The starting design was a 74-residue helical minibinder set against a Streptomycetaceae target, the microcin J25-processing protein McjB C-terminal domain-containing protein. All structures and binding changes described here were predicted by computation, not observed experimentally.

Target sequence: MTIERHAAEAATRFRRALETSSEETRLIGLREFPHGACLDASLLLAEYLEDCGLGTWECVAGERPFRPALPQSHAWLEQDGLILDITADQFDDAPRQAVWVTRDPSWHQQFGDPEPRARLWRPQDEELLDAYDELRAIADGR

Starting binder: MRGNRRYRMTKELEEKLQEIARDNYQFLGAILEYFKKNPGEEATDEEIIEQAARYGVSRRTAEAYLDELEEKSR

Co-folded model of the target and the binder:
């Protein structure tokens, strides 16, 4: 309960940072946020939540069937059965919430065979790490 | 695979991408960002697939979209 509220509050600040910094972070593909940004946004948010002392969140990605055999793709965060999703509002059949915190997995189960994704680390992720420093400053009010 | 496909961002390619990937914003966004970061360069299938993976799009899905893109180019 307490982690749910604190995670939602932190994610709200971070999503607002993503929305207000799109053009400044365009090198990592966040210009059209939330469209097309779900994995990068999830990875960056996972780092922010850990830095806020809210534990480790697993970034997962999955796909679902959609229009004539071409799947939709999506990514989000999970922790101990808690789902945190800040880009689901790009989909017509999802809640219109900018920050979606839920223990009901039914919508996300449509994206079958979720795969864990690597956390931000290593030199090959330098662009995301640089973007993170800017986004964290914005989210923290700096 | 289908051999040595090469992709260069042109108005024609962008229009076809918008048509075939309108319902997978992750794939569309991945490809548009690749060419924005690499202006004037060509990309191979493998480079597109690697970029799509950064956006949470599986190899199988990326290959399906690339095959659809080639079919629409005929």

The binder's loop residues Asp23 and Asn24 hydrogen-bonded to the target's Pro71 to Ser73 stretch. Its second helix lay across target His35, Cys38 and Ile28, with binder Lys37 forming a salt bridge to target Glu127. Binder Ser58 and Thr61 hydrogen-bonded to target Glu63, while Tyr65 and Glu68, in the binder's fourth helix, rested on target Leu70.

## Mutant 1: Y25F, A53V

Binder Tyr25, in the second helix, lay against target His35, and Ala53, in the third, grazed target Leu39 and Arg117. Judged against the starting design, Y25F with A53V conferred greatly diminished predicted binding. Phe25 kept the histidine contact and reached target Gln90, and Val53 made a backbone hydrogen bond to target Arg117. These contacts did not explain the loss.

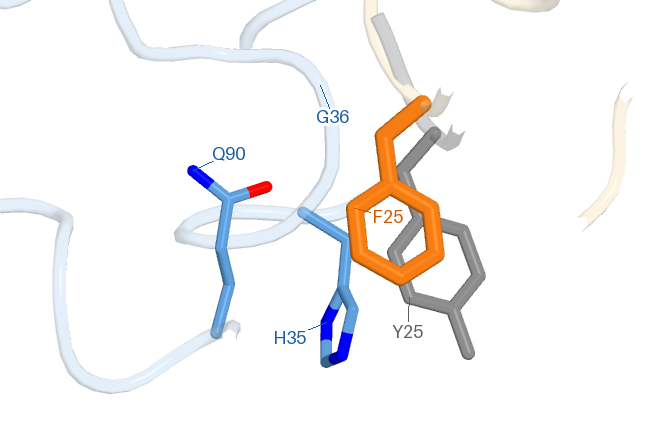
Y25F beside target His35, Gly36 and Gln90, with the old side chain gray, the new one orange and target residues blue. Each close-up shows one of several predicted models, with close polar atoms joined by dashes; the description keeps to bonds found in a majority of the models.

## Mutant 2: N24E, A64W

Binder Asn24 hydrogen-bonded to target Ser73 and the Pro71 backbone, while Ala64, in the fourth helix, brushed target Leu70. The mutant was predicted to bind far worse, and could not be placed reliably. Glutamate lacks asparagine's donor amide and tryptophan needs much more room than alanine, so either could have spoiled the fit.

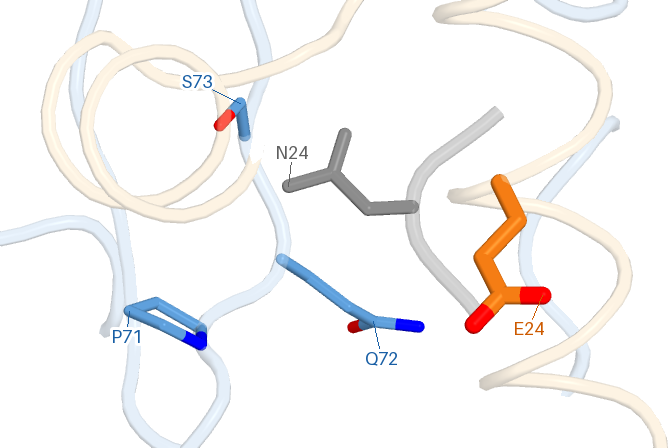
N24E laid onto the earlier pose, with target Pro71, Gln72 and Ser73.

## Mutant 3: I20L, N24Y, Q26Y, Y65M

Binder Asn24 and Tyr65 both hydrogen-bonded to the target's Pro71 backbone. Binder Gln26 sat against target Cys38 and Ser73, and first-helix Ile20 skimmed target Leu70. The four replacements were evaluated together, and the prediction was strongly unfavorable. No dependable pose emerged. Crowding by the new tyrosines and lost hydrogen bonds were both plausible causes.

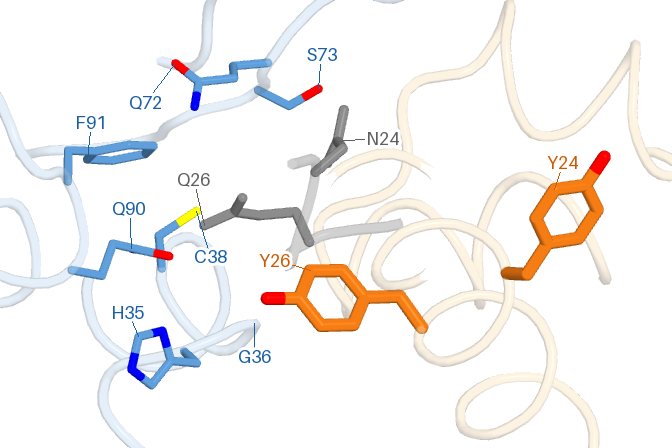
Q26Y and N24Y laid onto the earlier pose, near target Cys38, Gln72 and Ser73.

## Mutant 4: D23K, K36R, Y55R, A64E

Binder Asp23 touched target Phe66, paired with target Arg67 and made a backbone hydrogen bond to target Gln72. Binder Lys36 sat near the target's like-charged Arg31. Binder Tyr55 made glancing contacts around target Asp40, as Ala64 did at target Leu70. The mutant's modelled affinity appeared lower than the starting design's.

Binder Arg36 and Arg55 gained salt bridges to target Glu127 and Asp40, respectively, and Glu64 stayed peripheral, but Lys23 kept only target Phe66. The losses in the loop may have outweighed the new charge pairs.

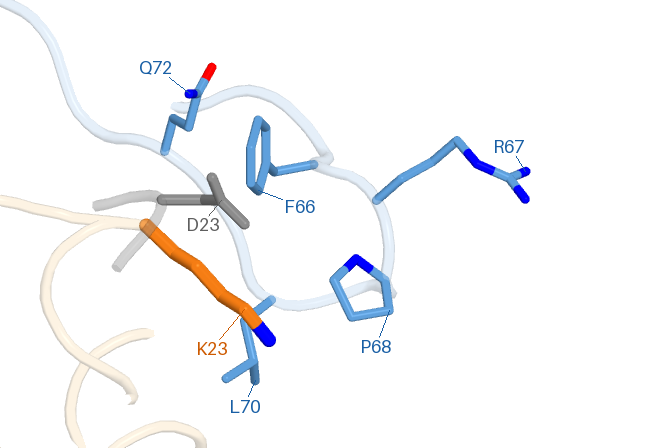
D23K with target Phe66, Arg67 and Gln72.

## Mutant 5: E33D, V57T

Binder Glu33, in the second helix, leaned on target Ile28, and the binder's loop residue Val57 lightly touched target Glu63 and Ser73. Relative to the starting design, the pair sharply diminished predicted binding. With no trustworthy pose, the effect of shortening the acid could not be separated from that of making the loop residue polar.

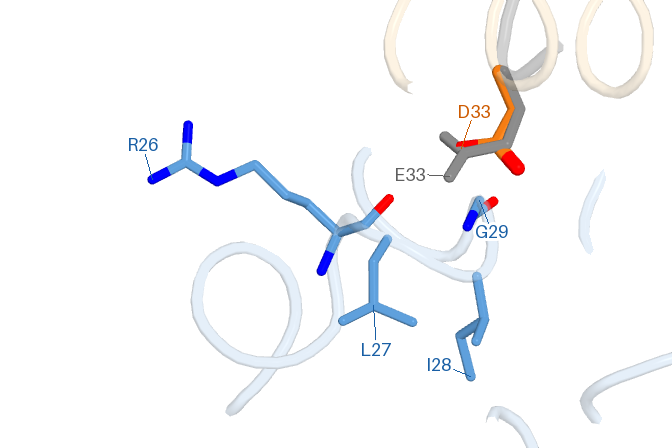
E33D laid onto the earlier pose, beside target Arg26 through Gly29.

## Mutant 6: E33F, A53V, R54E, Y55F

Binder Glu33 again began on target Ile28, while the binder's third-helix Ala53, Arg54 and Tyr55 loosely bordered target Leu39. This mutant was predicted to bind worse, leaving the start as the working design. Phe33 contacted target Ile28 and Glu127, the altered third-helix residues made no firm contact, and binder Asp23 lost its backbone bond to target Gln72. That indirect loss may have contributed.

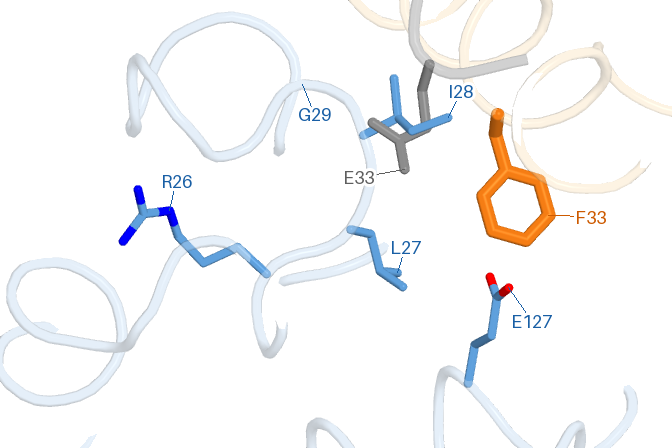
E33F with target Ile28 and Glu127.

## Mutant 7: I20V, I48L

Binder Ile20 only just reached target Leu70, and Ile48, in the binder's third helix, had no persistent target contact. When the pair was evaluated, the prediction was favorable, and this became the working design. Val20 made a backbone hydrogen bond to target Arg67, while Leu48 stayed out of the interface. Altered hydrophobic packing may have let the binder's backbone settle better, though neither replacement was tested alone.

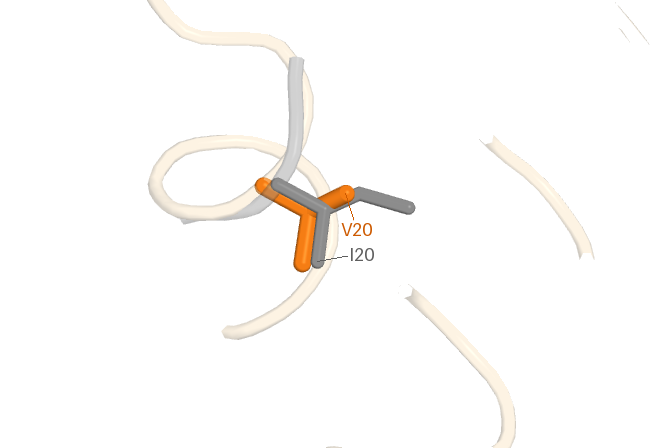
I20V, with no target residue close enough to draw.

## Mutant 8: Q18R, D23G, Y25K, G29N

Binder Asp23 engaged target Phe66, Arg67 and Gln72, and Tyr25 lay on target His35 and Gln90. Binder Gln18 and Gly29, in the first and second helices, had no stable target partners. The mutant's computed affinity appeared higher than the working design's, and all four replacements were carried forward.

Asn29 nestled against target Ile28 and Gly29 and hydrogen-bonded to the target's Gly36 backbone. Binder Gln26 gained bonds to the backbone of target Ala37 and Cys38, and binder Leu32 met target Ile28. Gly23 retained only the bond to target Gln72, Lys25 grazed target His35 and Gly36, and Arg18 remained free. The added bonds to the target's main chain probably more than repaid the lost salt bridge.

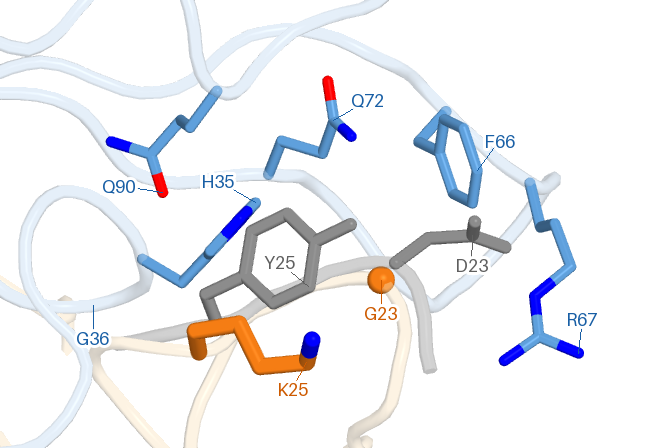
D23G and Y25K with target His35, Phe66, Arg67 and Gln72.

## Mutant 9: N29H, E68I

Binder Asn29 held target Ile28, Gly29 and Gly36, and binder Glu68 rested on target Leu70. Against the working design, N29H with E68I conferred diminished predicted binding. His29 kept the bond to target Gly36 and added one to target Glu32, but left target Ile28. Ile68 still touched target Leu70, while binder Ala53 lost a backbone bond to target Arg117. The larger ring perhaps shifted the binder, although removing the acid could also have mattered.

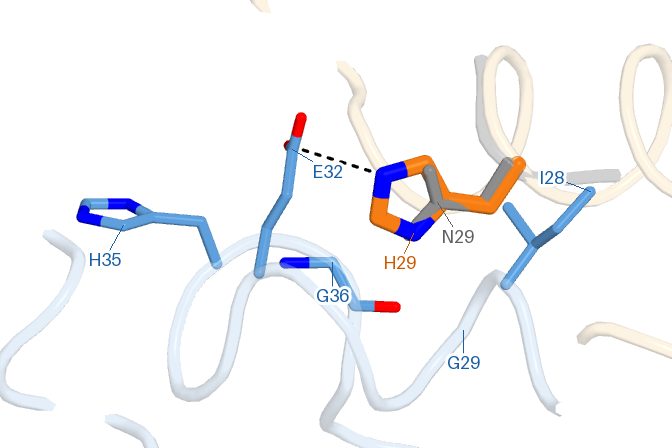
N29H with target Ile28, Gly29, Glu32 and Gly36.

## Mutant 10: E33D

In the working design, binder Glu33 now sat close to another acid, target Glu127. The E33D mutant was predicted to bind better and became the working design. Asp33 lay on target Ile28, although binder Leu32 lost that contact and binder Asn29 left target Gly29. The shorter side chain likely eased charge repulsion. Mutant 5's result therefore probably reflected V57T or the different surrounding sequence.

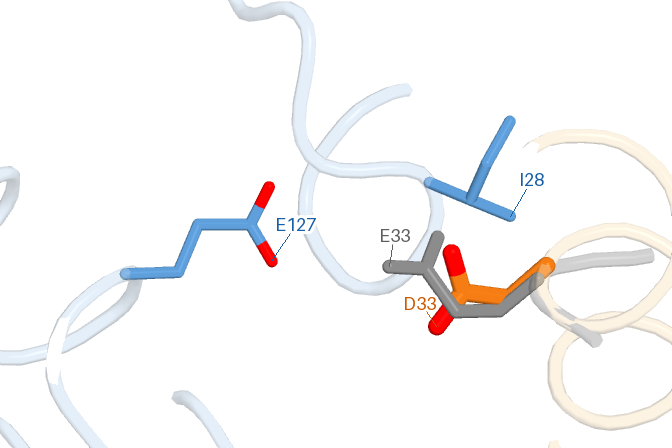
E33D with target Ile28 and Glu127.

## Mutant 11: G23N, N24D, Q26R, D33E

Binder Gly23 and Asn24 bonded to target Pro71 through Ser73, and binder Gln26 to the backbone of target Ala37 and Cys38. Binder Asp33 touched target Ile28. Evaluated together, the replacements drew a strongly unfavorable prediction.

Asn23 added contact with target Phe66, but Asp24 lost the bond to target Pro71, and Arg26 traded its backbone bonds for one to target Ser73. Glu33 again approached target Glu127, which lost its salt bridge to binder Lys37. New bridges from binder Arg18 and Lys25 to target Glu32 apparently could not compensate.

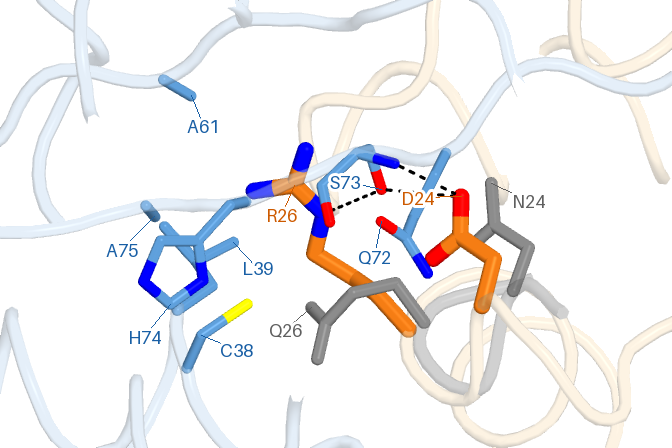
Q26R and N24D with target Cys38, Gln72, Ser73 and His74.

## Mutant 12: Y7F, R22V

Binder Tyr7 and Arg22 lay in loops, without lasting target contacts. The mutant's predicted affinity seemed about the same as the working design's, and it was not adopted. Neither new residue engaged the target, which probably explained the tolerance, although binder Tyr55 picked up a contact with target Gly29.

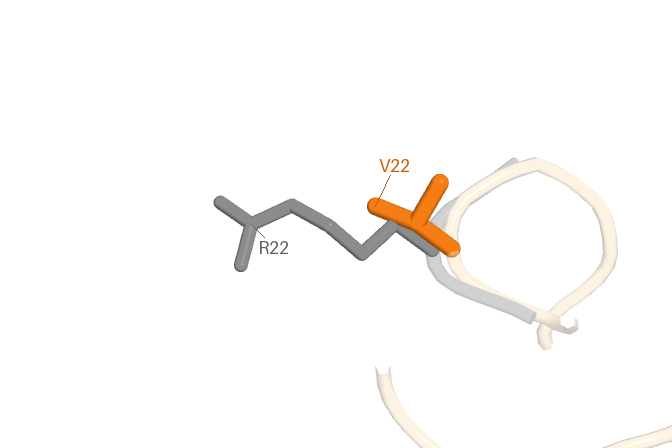
R22V, with no target residue near enough to show.

## Mutant 13: Q26Y, L32I

Binder Gln26 fitted against target Gly36, Cys38 and Ser73 while bonding to the target backbone, and second-helix Leu32 brushed target Ile28. Compared with the working design, the pair greatly diminished modelled binding.

Tyr26 bonded to target His74 and Gln90 instead of the backbone, and Ile32 remained marginal. Binder Gly23 lost its bond to target Gln72, and binder Tyr65 its packing against target Pro71. The bulky ring may have pushed neighboring contacts out of register.

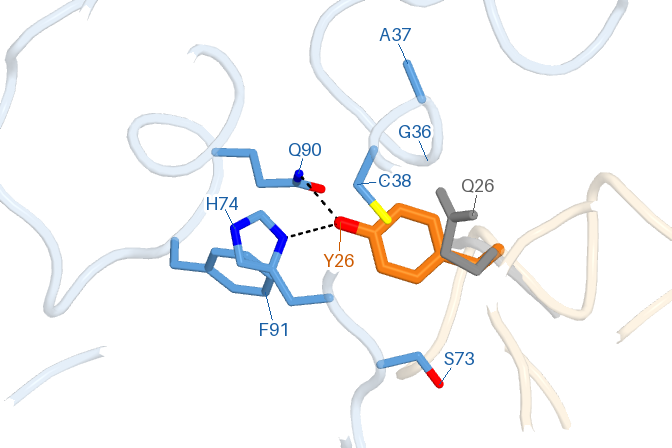
Q26Y with target Ala37, Cys38, His74 and Gln90.

## Mutant 14: R22V, E41R

Neither Arg22 nor Glu41, both in binder loops, consistently touched the target. The mutant was predicted to bind about as well, and the working design stood. Val22 just reached target Arg67 and Arg41 found no partner, so both were presumably too peripheral to matter.

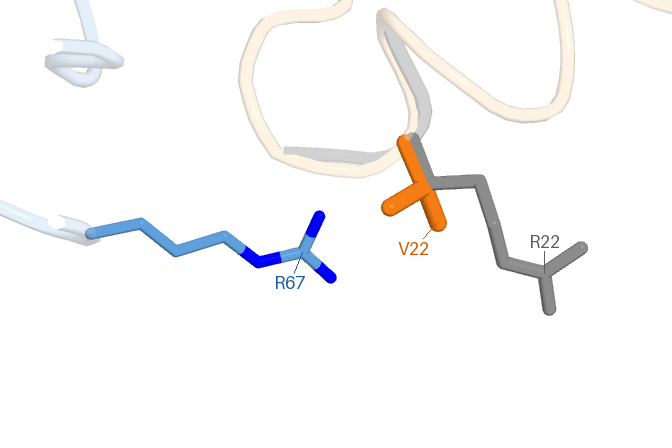
R22V beside target Arg67.

## Mutant 15: Y34F

Binder Tyr34 belonged to the second helix but made no sustained target contact. Y34F was evaluated alone, the prediction was neutral, and the replacement was not kept. Phe34 was equally uninvolved, suggesting that the hydroxyl added little to the interface.

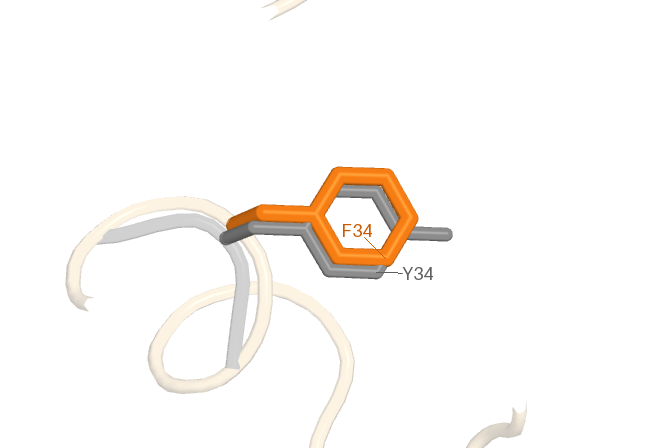
Y34F, with no target residue within drawing range.

## Mutant 16: K25E

Binder Lys25 lay against target His35. With K25E, computed affinity appeared lower than the working design's, so lysine stayed. Glu25 touched the same histidine, and packing alone did not explain the decline. Repulsion from target Glu32, which the lysine had reached in mutants 11 and 13, was one possibility.

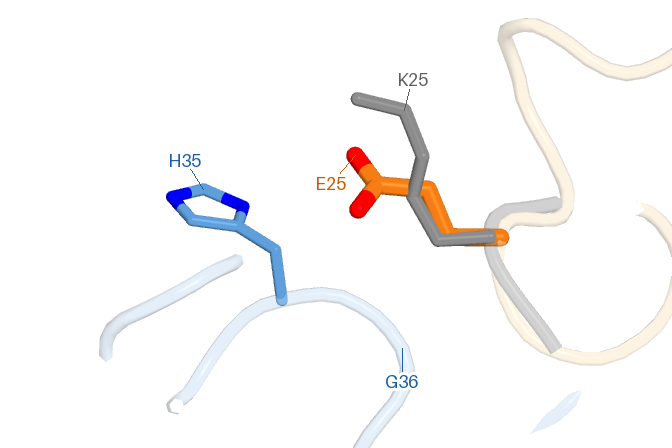
K25E with target His35 and Gly36.

## The final design and what the target wants

The best design was mutant 10, carrying Q18R, I20V, D23G, Y25K, G29N, E33D and I48L. It was predicted to bind far better than the start, with a confidently modelled interface.

Final binder: MRGNRRYRMTKELEEKLREVARGNKQFLNAILDYFKKNPGEEATDEELIEQAARYGVSRRTAEAYLDELEEKSR

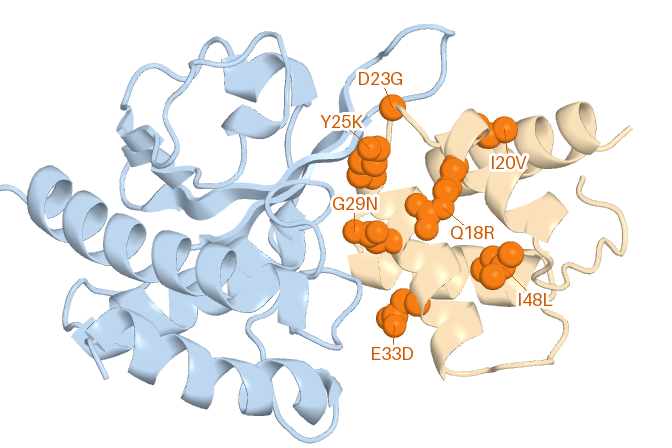
The whole final complex, with the target pale blue, the binder pale orange and side chains that differ from the start as orange spheres.

The predictions favored modestly sized amides that hydrogen-bonded to the target's main chain: binder Asn24 to target Pro71, Gln26 to target Ala37 and Cys38, and Asn29 to target Gly36. Mutants with aromatic or charged residues at these positions fared worse, though always with other replacements present. Glycine sufficed at binder position 23, where it preserved the backbone bond to target Gln72.

Single replacements favored lysine over glutamate at binder position 25, and aspartate over glutamate at 33, beside target Ile28 and Glu127. The favored design also kept binder Lys37 paired with target Glu127, the hydroxyl-bearing Ser58 and Thr61 on target Glu63, and Tyr65 over target Leu70 and Pro71, although none was tested alone. Above all, the predictions argued against adding bulk or salt bridges at the expense of the hydrogen bonds made by binder residues 23 to 26.